# Fitting a nanobody to OHCU decarboxylase

The target was 2-oxo-4-hydroxy-4-carboxy-5-ureidoimidazoline (OHCU) decarboxylase from commelinid plants. The site was a largely hydrophobic, mostly helical surface bordered by acidic residues and exposed loop backbone.

Target sequence: MATLTVEDVLRVNGSRRFAVALAAASPFGSLADALLAARRIWRNEVDVPGWLEAFAANPPIGTTSLSISKWSKEEQSVARSTATHSTAQDLSEWNAKYRDKFGFVFLICATGRTAPEVLAELKRRYANTMIVELEIAAEEELKITELRLAKLFSPETAAPRL

Starting nanobody: QVQLVESGGGSVQAGGSLRLSCAASGSTSSLKIMGWFRQAPGKEREGVAALYPNFGLAYYANSVKGRFTVSLDNAKNTVYLQMNSLKPEDTALYYCAAAKNLGYQPLDPSYYDYWGQGTQVTVSA

Folding the sequences together gives this model.
């Protein structure tokens, strides 16, 4: 059984609304049980401000900030290694355009995606309406959360102990 | 630049109703969130209601749920606060506020960039 604190969950998802709910649903008997609870809570119990809070905790794809977490670096590793100078510049410019239009950072679960693939998706999604894009961003945040929950349950991390 | 001008305040007896208006002017198409705040003498400014215009979502303080309604008239760039079943504890200076960035604590005044000058609401017993 894994008991999660609010702080444990905040390492996985930056929404306090989500973190309080998932911690309250613990302990979990397995990663699979935690993932089921996380999906239900995220989709059905977290409101839009809670989604926006989580979005705000993610760095833009390709950011060079020294404060970017180890997990964020791993998730973006293929995109970072495949970026040319011009692709990195385009990502920066389109991230800014996206943020200006939608009011939140461009969110994509970047694991295994190249920089050109991320850029193409960013350009495609830029054409969406506000509400369609909000829902897509929320689902991408859930994918990121699931990956990070798996890391949190890994024996080689500072995962909660039963 | 955004300017916000509140109106519709006044005095009313407990149980009565008032409708506050907030006319927005300037670069209003970029506003992502709009809200109503209030400040009673000797108290901190507190969130009352907020609206995400592009999502059609409204949020309310627990103390006003079921009594107050926030709405937007896009054609007039005007946000309204319909206040029903007013209580003496609703007496305060009411402010309209707005921001160009989405806030994730919609009733927290620190997320708002533009403020009106306020309109007084006084509810007598």
């Amino acid at each position: 059984m894994a008991t999660l604190t609010v702080e444990d969950v905040l390492r996985v998802n930056g929404s306090r609304r989500f973190a309080v709910a998932l911690a309250a649903a613990s302990p979990f008997g397995s990663l699979a049980d935690a993932l089921l609870a996380a999906r239900r809570i995220w989709r059905n119990e977290v409101d839009v401000p809670g989604w926006l809070e989580a979005f705000a905790a993610n760095p833009p794809i390709g950011t060079t900030s020294l404060s970017i977490s180890k997990w964020s670096k791993e998730e973006q590793s293929v995109a970072r290694s495949t970026a040319t100078h011009s692709t990195a510049q385009d990502l920066s410019e389109w991230n800014a355009k996206y943020r200006d239009k939608f009011g939140f950072v461009f969110l994509i679960c970047a694991t295994g995606r190249t920089a050109p693939e991320v850029l193409a998706e960013l350009k495609r999604r830029y054409a969406n309406t506000m509400i369609v894009e909000l829902e897509i961003a929320a689902e991408e945040e859930l994918k990121i959360t699931e990956l990070r929950l798996a890391k949190l349950f890994s024996p080689e991390t500072a995962a909660p102990r039963l | 630049q955004v300017q916000l001008v509140e109106s519709g305040g006044g005095s009313v007896q407990a149980g009565g109703s008032l409708r506050l208006s907030c006319a927005a002017s300037g670069s209003t198409s970029s506003l992502k969130i709009m809200g109503w705040f209030r400040q009673a003498p000797g108290k901190e400014r507190e969130g009352v209601a907020a609206l995400y215009p592009n999502f059609g979502l409204a949020y309310y303080a627990n103390s006003v749920k079921g009594r107050f309604t926030v709405s937007l008239d896009n054609a007039k760039n005007t946000v309204y606060l319909q206040m029903n079943s007013l209580k003496p504890e609703d007496t305060a200076l009411y402010y309209c506020a707005a921001a160009k960035n989405l806030g994730y604590q919609p009733l927290d005044p620190s997320y708002y960039d533009y403020w009106g000058q306020g309109t007084q609401v006084t509810v007598s017993a």

Numbering is sequential along each chain, and residues belong to the nanobody unless assigned to the target. Initially, CDR2 lay against target V48, P49, L52, M130, I131 and L134, while CDR3 followed the target helix from P49 to A56 and reached target G103 and F104.

All structures and binding effects were computed, and none was tested experimentally. Each trial altered the best design so far, called the template.

## 1. Y52L and Y59E

Both tyrosines rested on target P49, with Y52 also touching target L52. The variant ranked far lower and could not be placed reliably. Aromatic rings pack well against proline, so removing both probably cost important support.

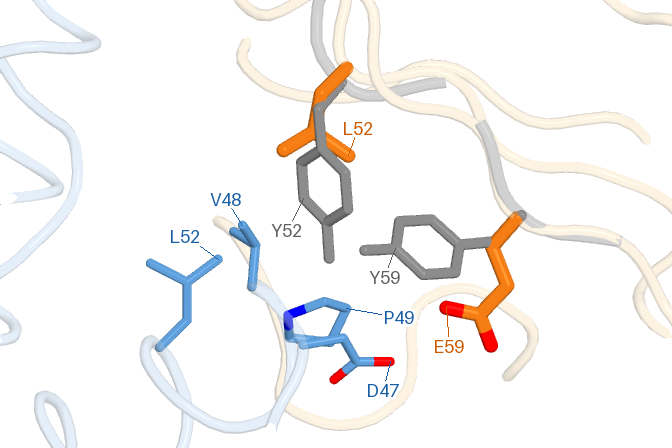
Y59E and Y52L overlaid on the earlier pose near target V48, P49 and L52, with old side chains gray, new ones orange and target residues blue. Dashes in these pictures mark polar contacts in a single prediction; some don't hold up in repeat predictions, and the text doesn't count them.

## 2. Y52R and L102Y

Y52 and L102 shared target L52, and L102 extended to target G103 and F104. This pair came out far behind in the prediction. No convincing pose emerged, perhaps because arginine brought charge to a nonpolar patch or tyrosine crowded the target loop.

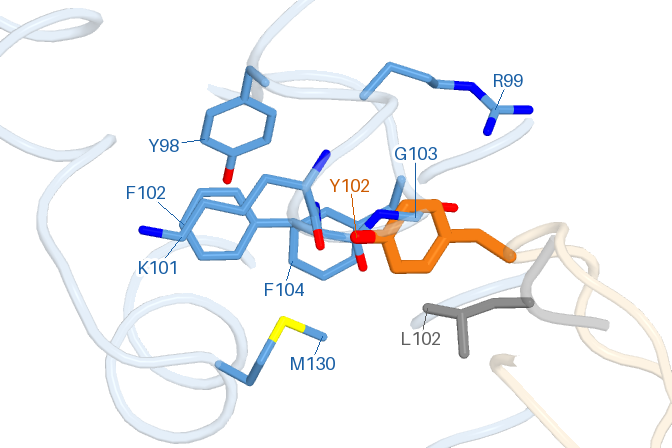
L102Y overlaid on the earlier pose near target F102, G103 and F104.

## 3. N54H and L107Y

N54 touched target M130, whereas L107 had no stable contact. The design ranked higher and became the template. H54 stayed on target M130, Y107 remained unengaged, and K32 now also met that methionine. Better coverage there may have helped, though neither change was isolated.

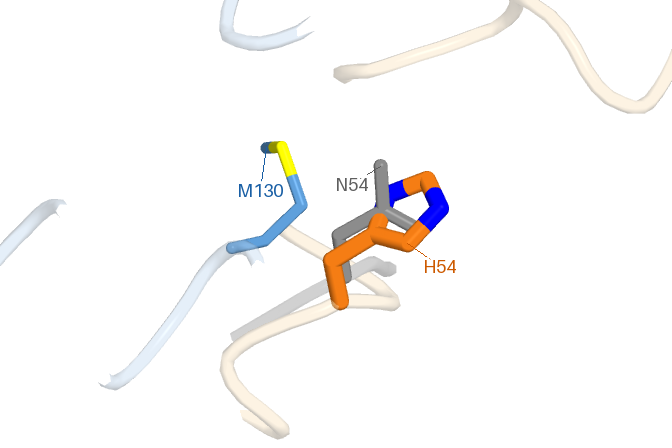
N54H beside target M130.

## 4. K32R and L57I

K32 hydrogen-bonded to the backbone of target D100 and touched target F102 and M130; L57 lay on target V48. The prediction came out about level, so the template stayed. R32 bonded to the backbone of target D100 and K101, but I57 only grazed the surface. F55 traded target V48 for target F104, and Y104 lost target A56. Gains and losses may have cancelled.

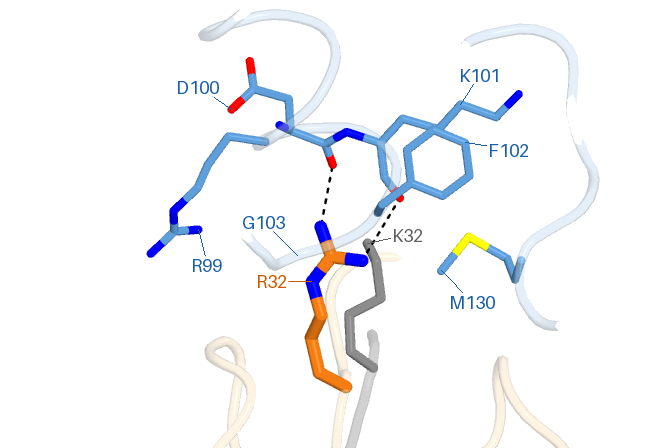
K32R near target D100, K101, F102 and G103.

## 5. Y52F and N101H

Y52 spanned target P49 and L52, while N101 made no lasting contact. The variant ranked far lower. F52 kept only the proline, and H101 found no partner. The hydroxyl may have helped seat the ring, although H101 could also have disturbed CDR3.

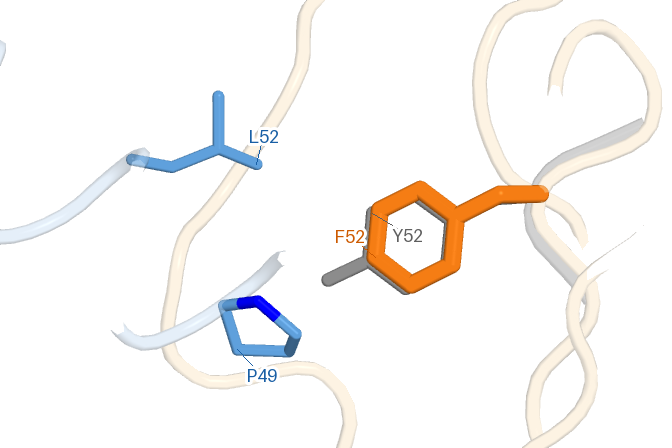
Y52F with target P49 and L52.

## 6. H54N and L102A

H54 touched target M130. L102 lay against target L52, G103 and F104, its backbone hydrogen-bonded to that of the glycine. The changes left the design far behind, without a dependable pose. Since the starting design had accommodated N54, the lost leucine bulk seemed the likelier cause.

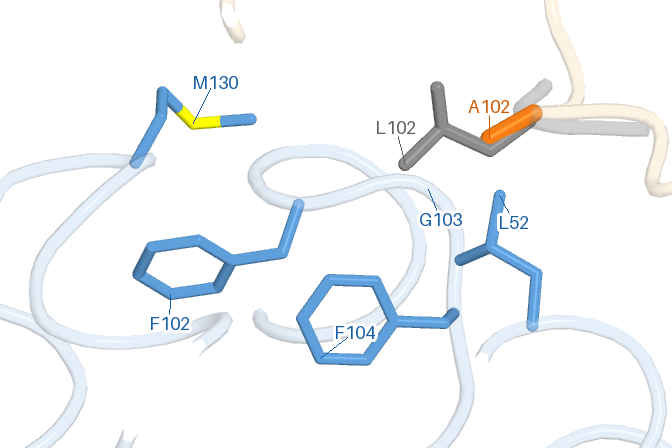
L102A near target L52, G103 and F104.

## 7. Y52V and L102Y

Y52 covered target P49 and L52, and L102 bridged from target L52 to the target loop. Replacing them gave a far lower ranking and an uncertain placement. Valine added no charge, so poor shape at either position was a plausible explanation.

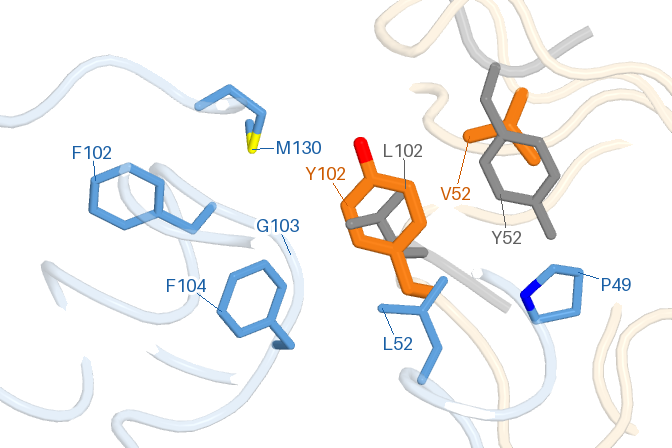
L102Y and Y52V among target P49, L52, G103 and F104.

## 8. G103L and P106I

The nanobody's G103 brushed target L52, and P106 sat on target P49. This design came out far ahead and was carried forward. L103 still only brushed target L52 and I106 kept the proline contact, so the contacts did not explain the gain. Replacing glycine and proline may have altered which shapes CDR3 preferred.

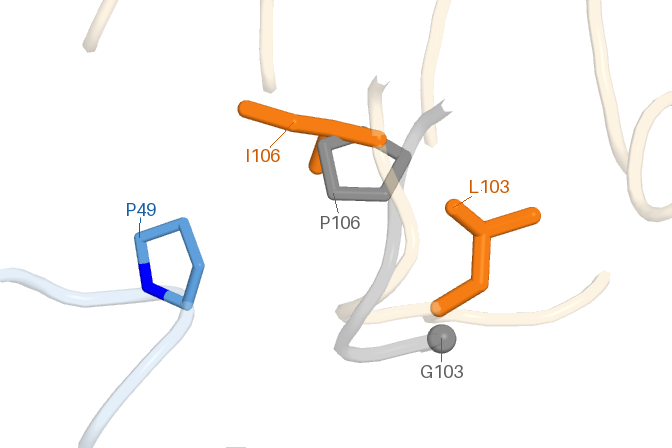
P106I and G103L with target P49.

## 9. Y59F and I106S

Y59 touched target D47 and P49 and hydrogen-bonded to the backbone of target V48; I106 also met the proline. The pair ranked far lower, with no trustworthy pose. Losing the bonding hydroxyl, the isoleucine's nonpolar bulk, or both could have been responsible.

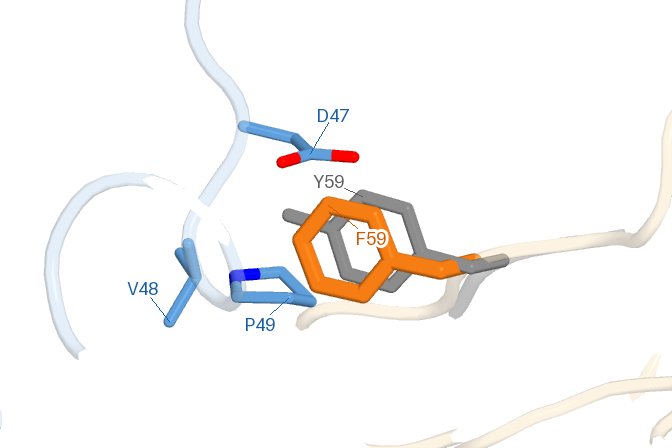
Y59F beside target D47, V48 and P49.

## 10. I33T and F55Y

I33 had no consistent contact, while F55 nestled among target V48, M130, I131 and L134. The variant came out ahead and became the template. Y55 kept all but the valine and hydrogen-bonded to the backbone of target F102. Meanwhile, K32 and H54 left target M130, and Y59 left target D47. The new bond may have outweighed these losses, though T33 could have contributed indirectly.

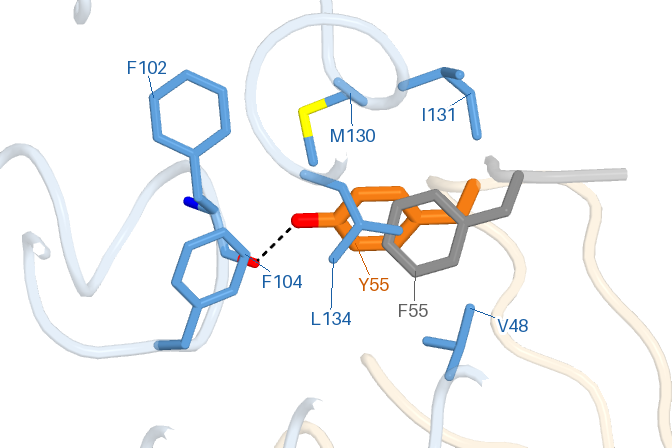
F55Y among target F102, M130, I131 and L134.

## 11. K32R and Y52T

K32 bonded to the backbone of target D100 and touched target G103; Y52 now covered target V48, P49 and L52. The design ranked far lower and found no clear placement. R32 had been tolerated in trial 4, which pointed toward the small, polar threonine.

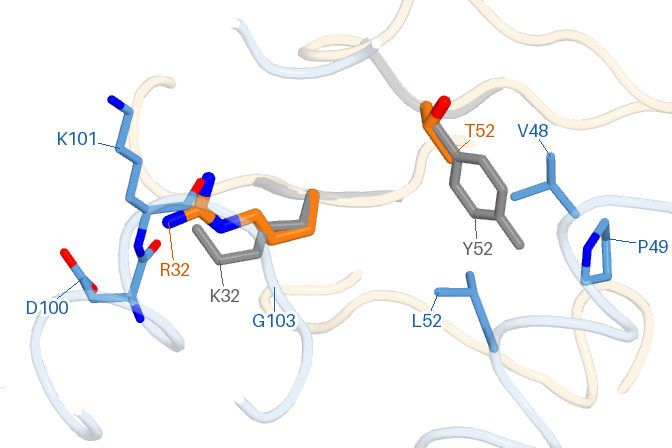
K32R and Y52T overlaid on the earlier pose near target P49, L52 and D100.

## 12. L102S and Y104R

L102 touched target L52 and G103, and Y104 lay along target P49, L52, E53 and A56. The prediction put this variant far behind, its pose unresolved. Serine and arginine probably matched this mostly nonpolar surface poorly.

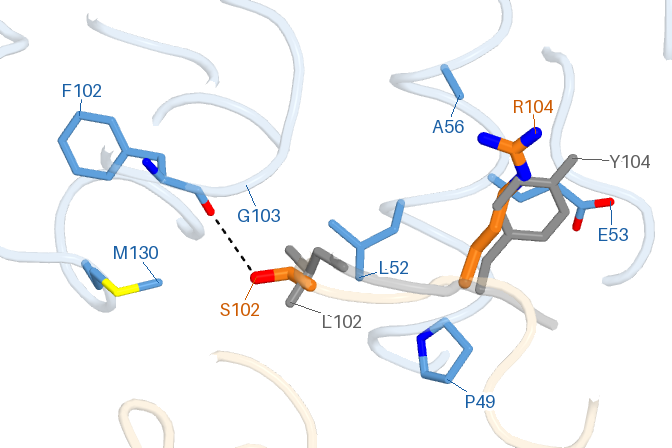
Y104R and L102S near target P49, L52, E53, A56 and G103.

## 13. K32N and L57E

K32 reached the backbone of target D100, while L57 sat against target V48 and I131. Together the changes ranked far lower, without a reliable pose. Asparagine may have been too short for the bond, and glutamate would have been costly to bury.

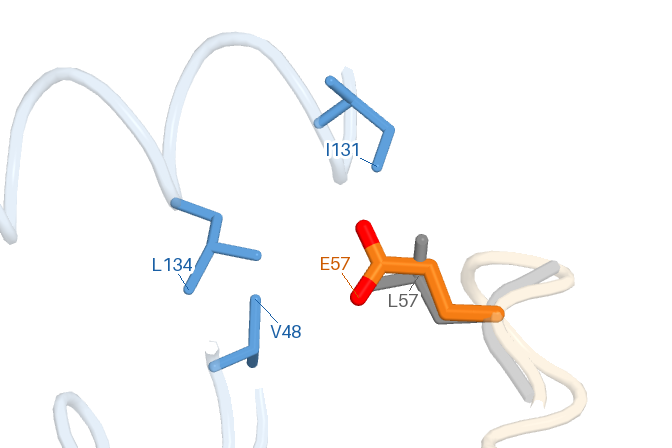
L57E overlaid on the earlier pose near target V48, I131 and L134.

## 14. L57F and L102E

L57 contacted target V48 and I131, and L102 contacted target L52 and G103. The variant came out far behind. It adopted a different pose, with F57 on target I131 and E135, and E102 bonded to the backbone of target I131. Added bulk or charge presumably disfavored the original arrangement.

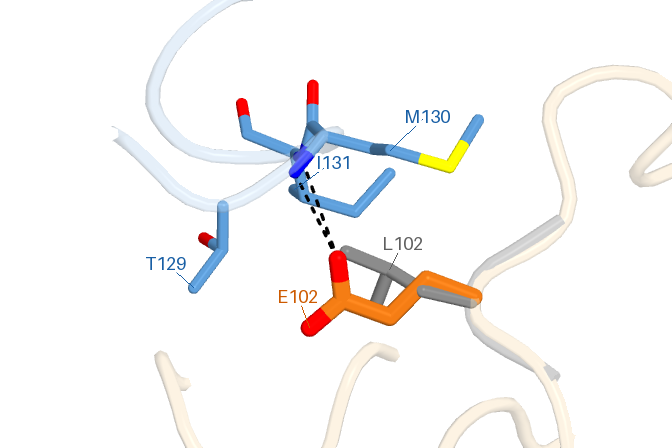
L102E near target T129, M130 and I131, with the old binder overlaid on the new pose.

## 15. Y52M and Y59W

Both tyrosines met target P49, and Y52 also reached target V48 and L52. Their replacement ranked far lower and left the placement uncertain. Both new side chains were hydrophobic, suggesting that shape or the hydroxyls mattered too.

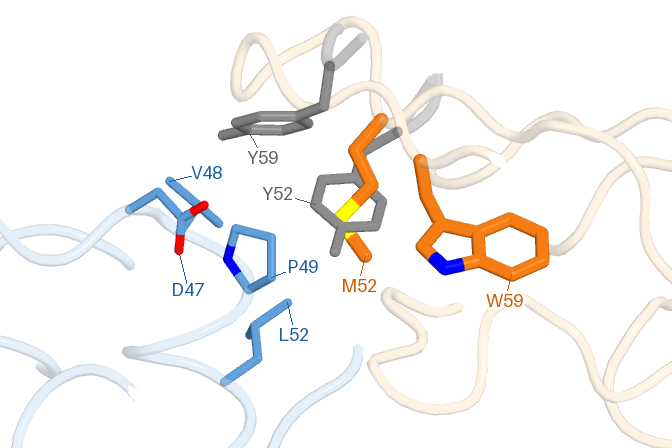
Y52M and Y59W with target D47, V48, P49 and L52.

## 16. Y52M and L57V

Y52 and L57 converged on target V48, with Y52 also covering target P49 and L52. This pair fell far behind in the prediction. M52 lost the proline and V57 disengaged, although H54 regained target M130 and Y59 regained target D47. Those contacts apparently could not replace the central packing.

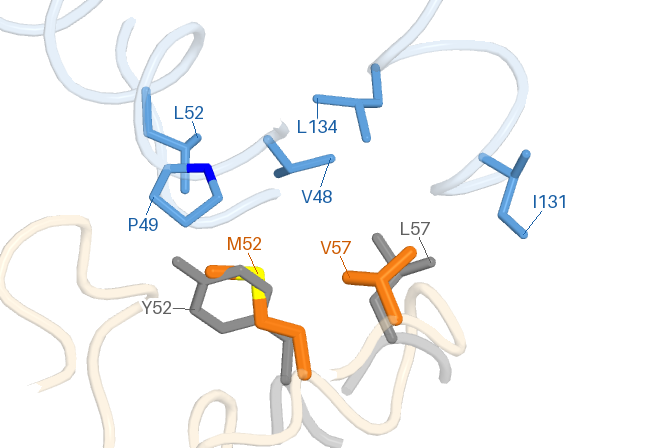
Y52M and L57V near target V48, P49, L52 and I131.

## 17. Y59F and L103V

Y59 rested on target P49, and L103 skimmed target L52. The design ranked lower. F59 touched target V48 and P49, while V103 made no stable contact; the missing hydroxyl or the shorter CDR3 side chain may have mattered. The milder loss hinted that I106S had contributed in trial 9.

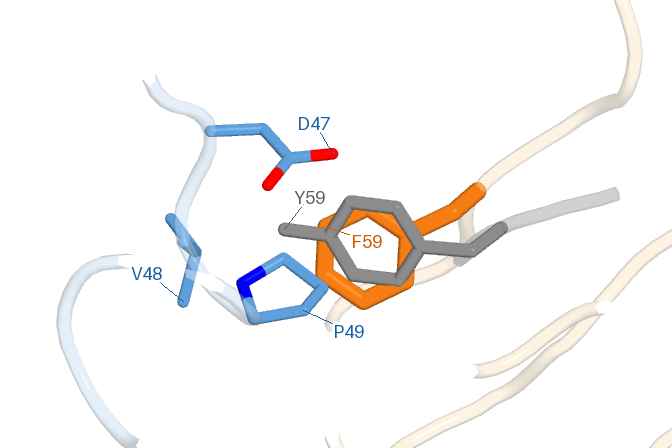
Y59F with target D47, V48 and P49.

## 18. Y52L and L57A

Y52 lay across target V48, P49 and L52, and L57 joined target V48 to target I131. Shrinking both ranked far lower. L52 of the nanobody merely grazed target V48 and L52, and A57 lost contact, although Y59 regained target D47. The hydrophobic patch was probably left underfilled.

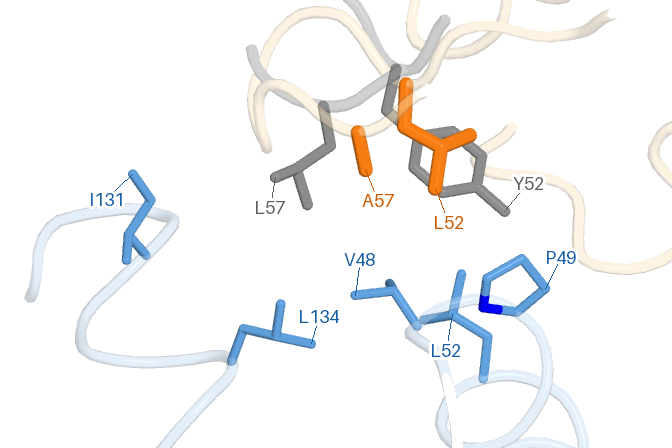
Y52L and L57A near target V48, P49, L52 and I131.

## What the predictions favored

The best design came from trial 10 and carried I33T, N54H, F55Y, G103L, P106I and L107Y. It ranked far higher than the start, with a confidently modeled interface.

Final sequence: QVQLVESGGGSVQAGGSLRLSCAASGSTSSLKTMGWFRQAPGKEREGVAALYPHYGLAYYANSVKGRFTVSLDNAKNTVYLQMNSLKPEDTALYYCAAAKNLLYQIYDPSYYDYWGQGTQVTVSA

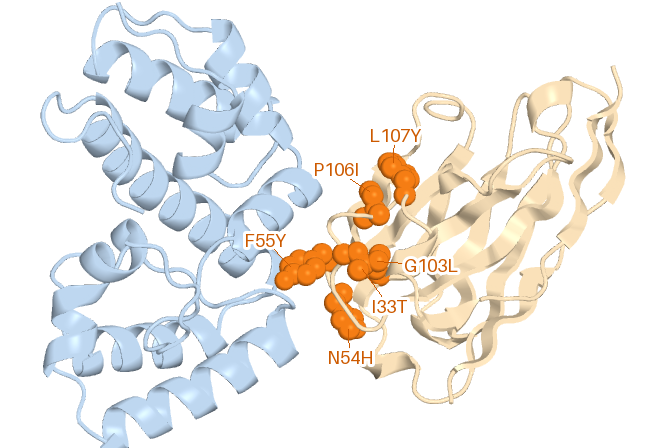
The final complex, with the target pale blue, the binder pale orange and side chains differing from the start as orange spheres.

The predictions favored tyrosines at 52, 59 and 104 around target P49, with medium-sized aliphatic side chains beside them: L57 on target V48 and I131, and L102 on target L52 and G103. They also favored side chains able to bond to target backbone, with K32 reaching target D100, and Y55 reaching target F102 while covering target M130, I131 and L134. L103 and I106 together brought the largest gain, though neither was a principal contact in the final model.

They disfavored small or charged residues over the hydrophobic patch and, most consistently, replacing Y52. Every variant lacking that tyrosine ranked far lower, although each also carried a second change.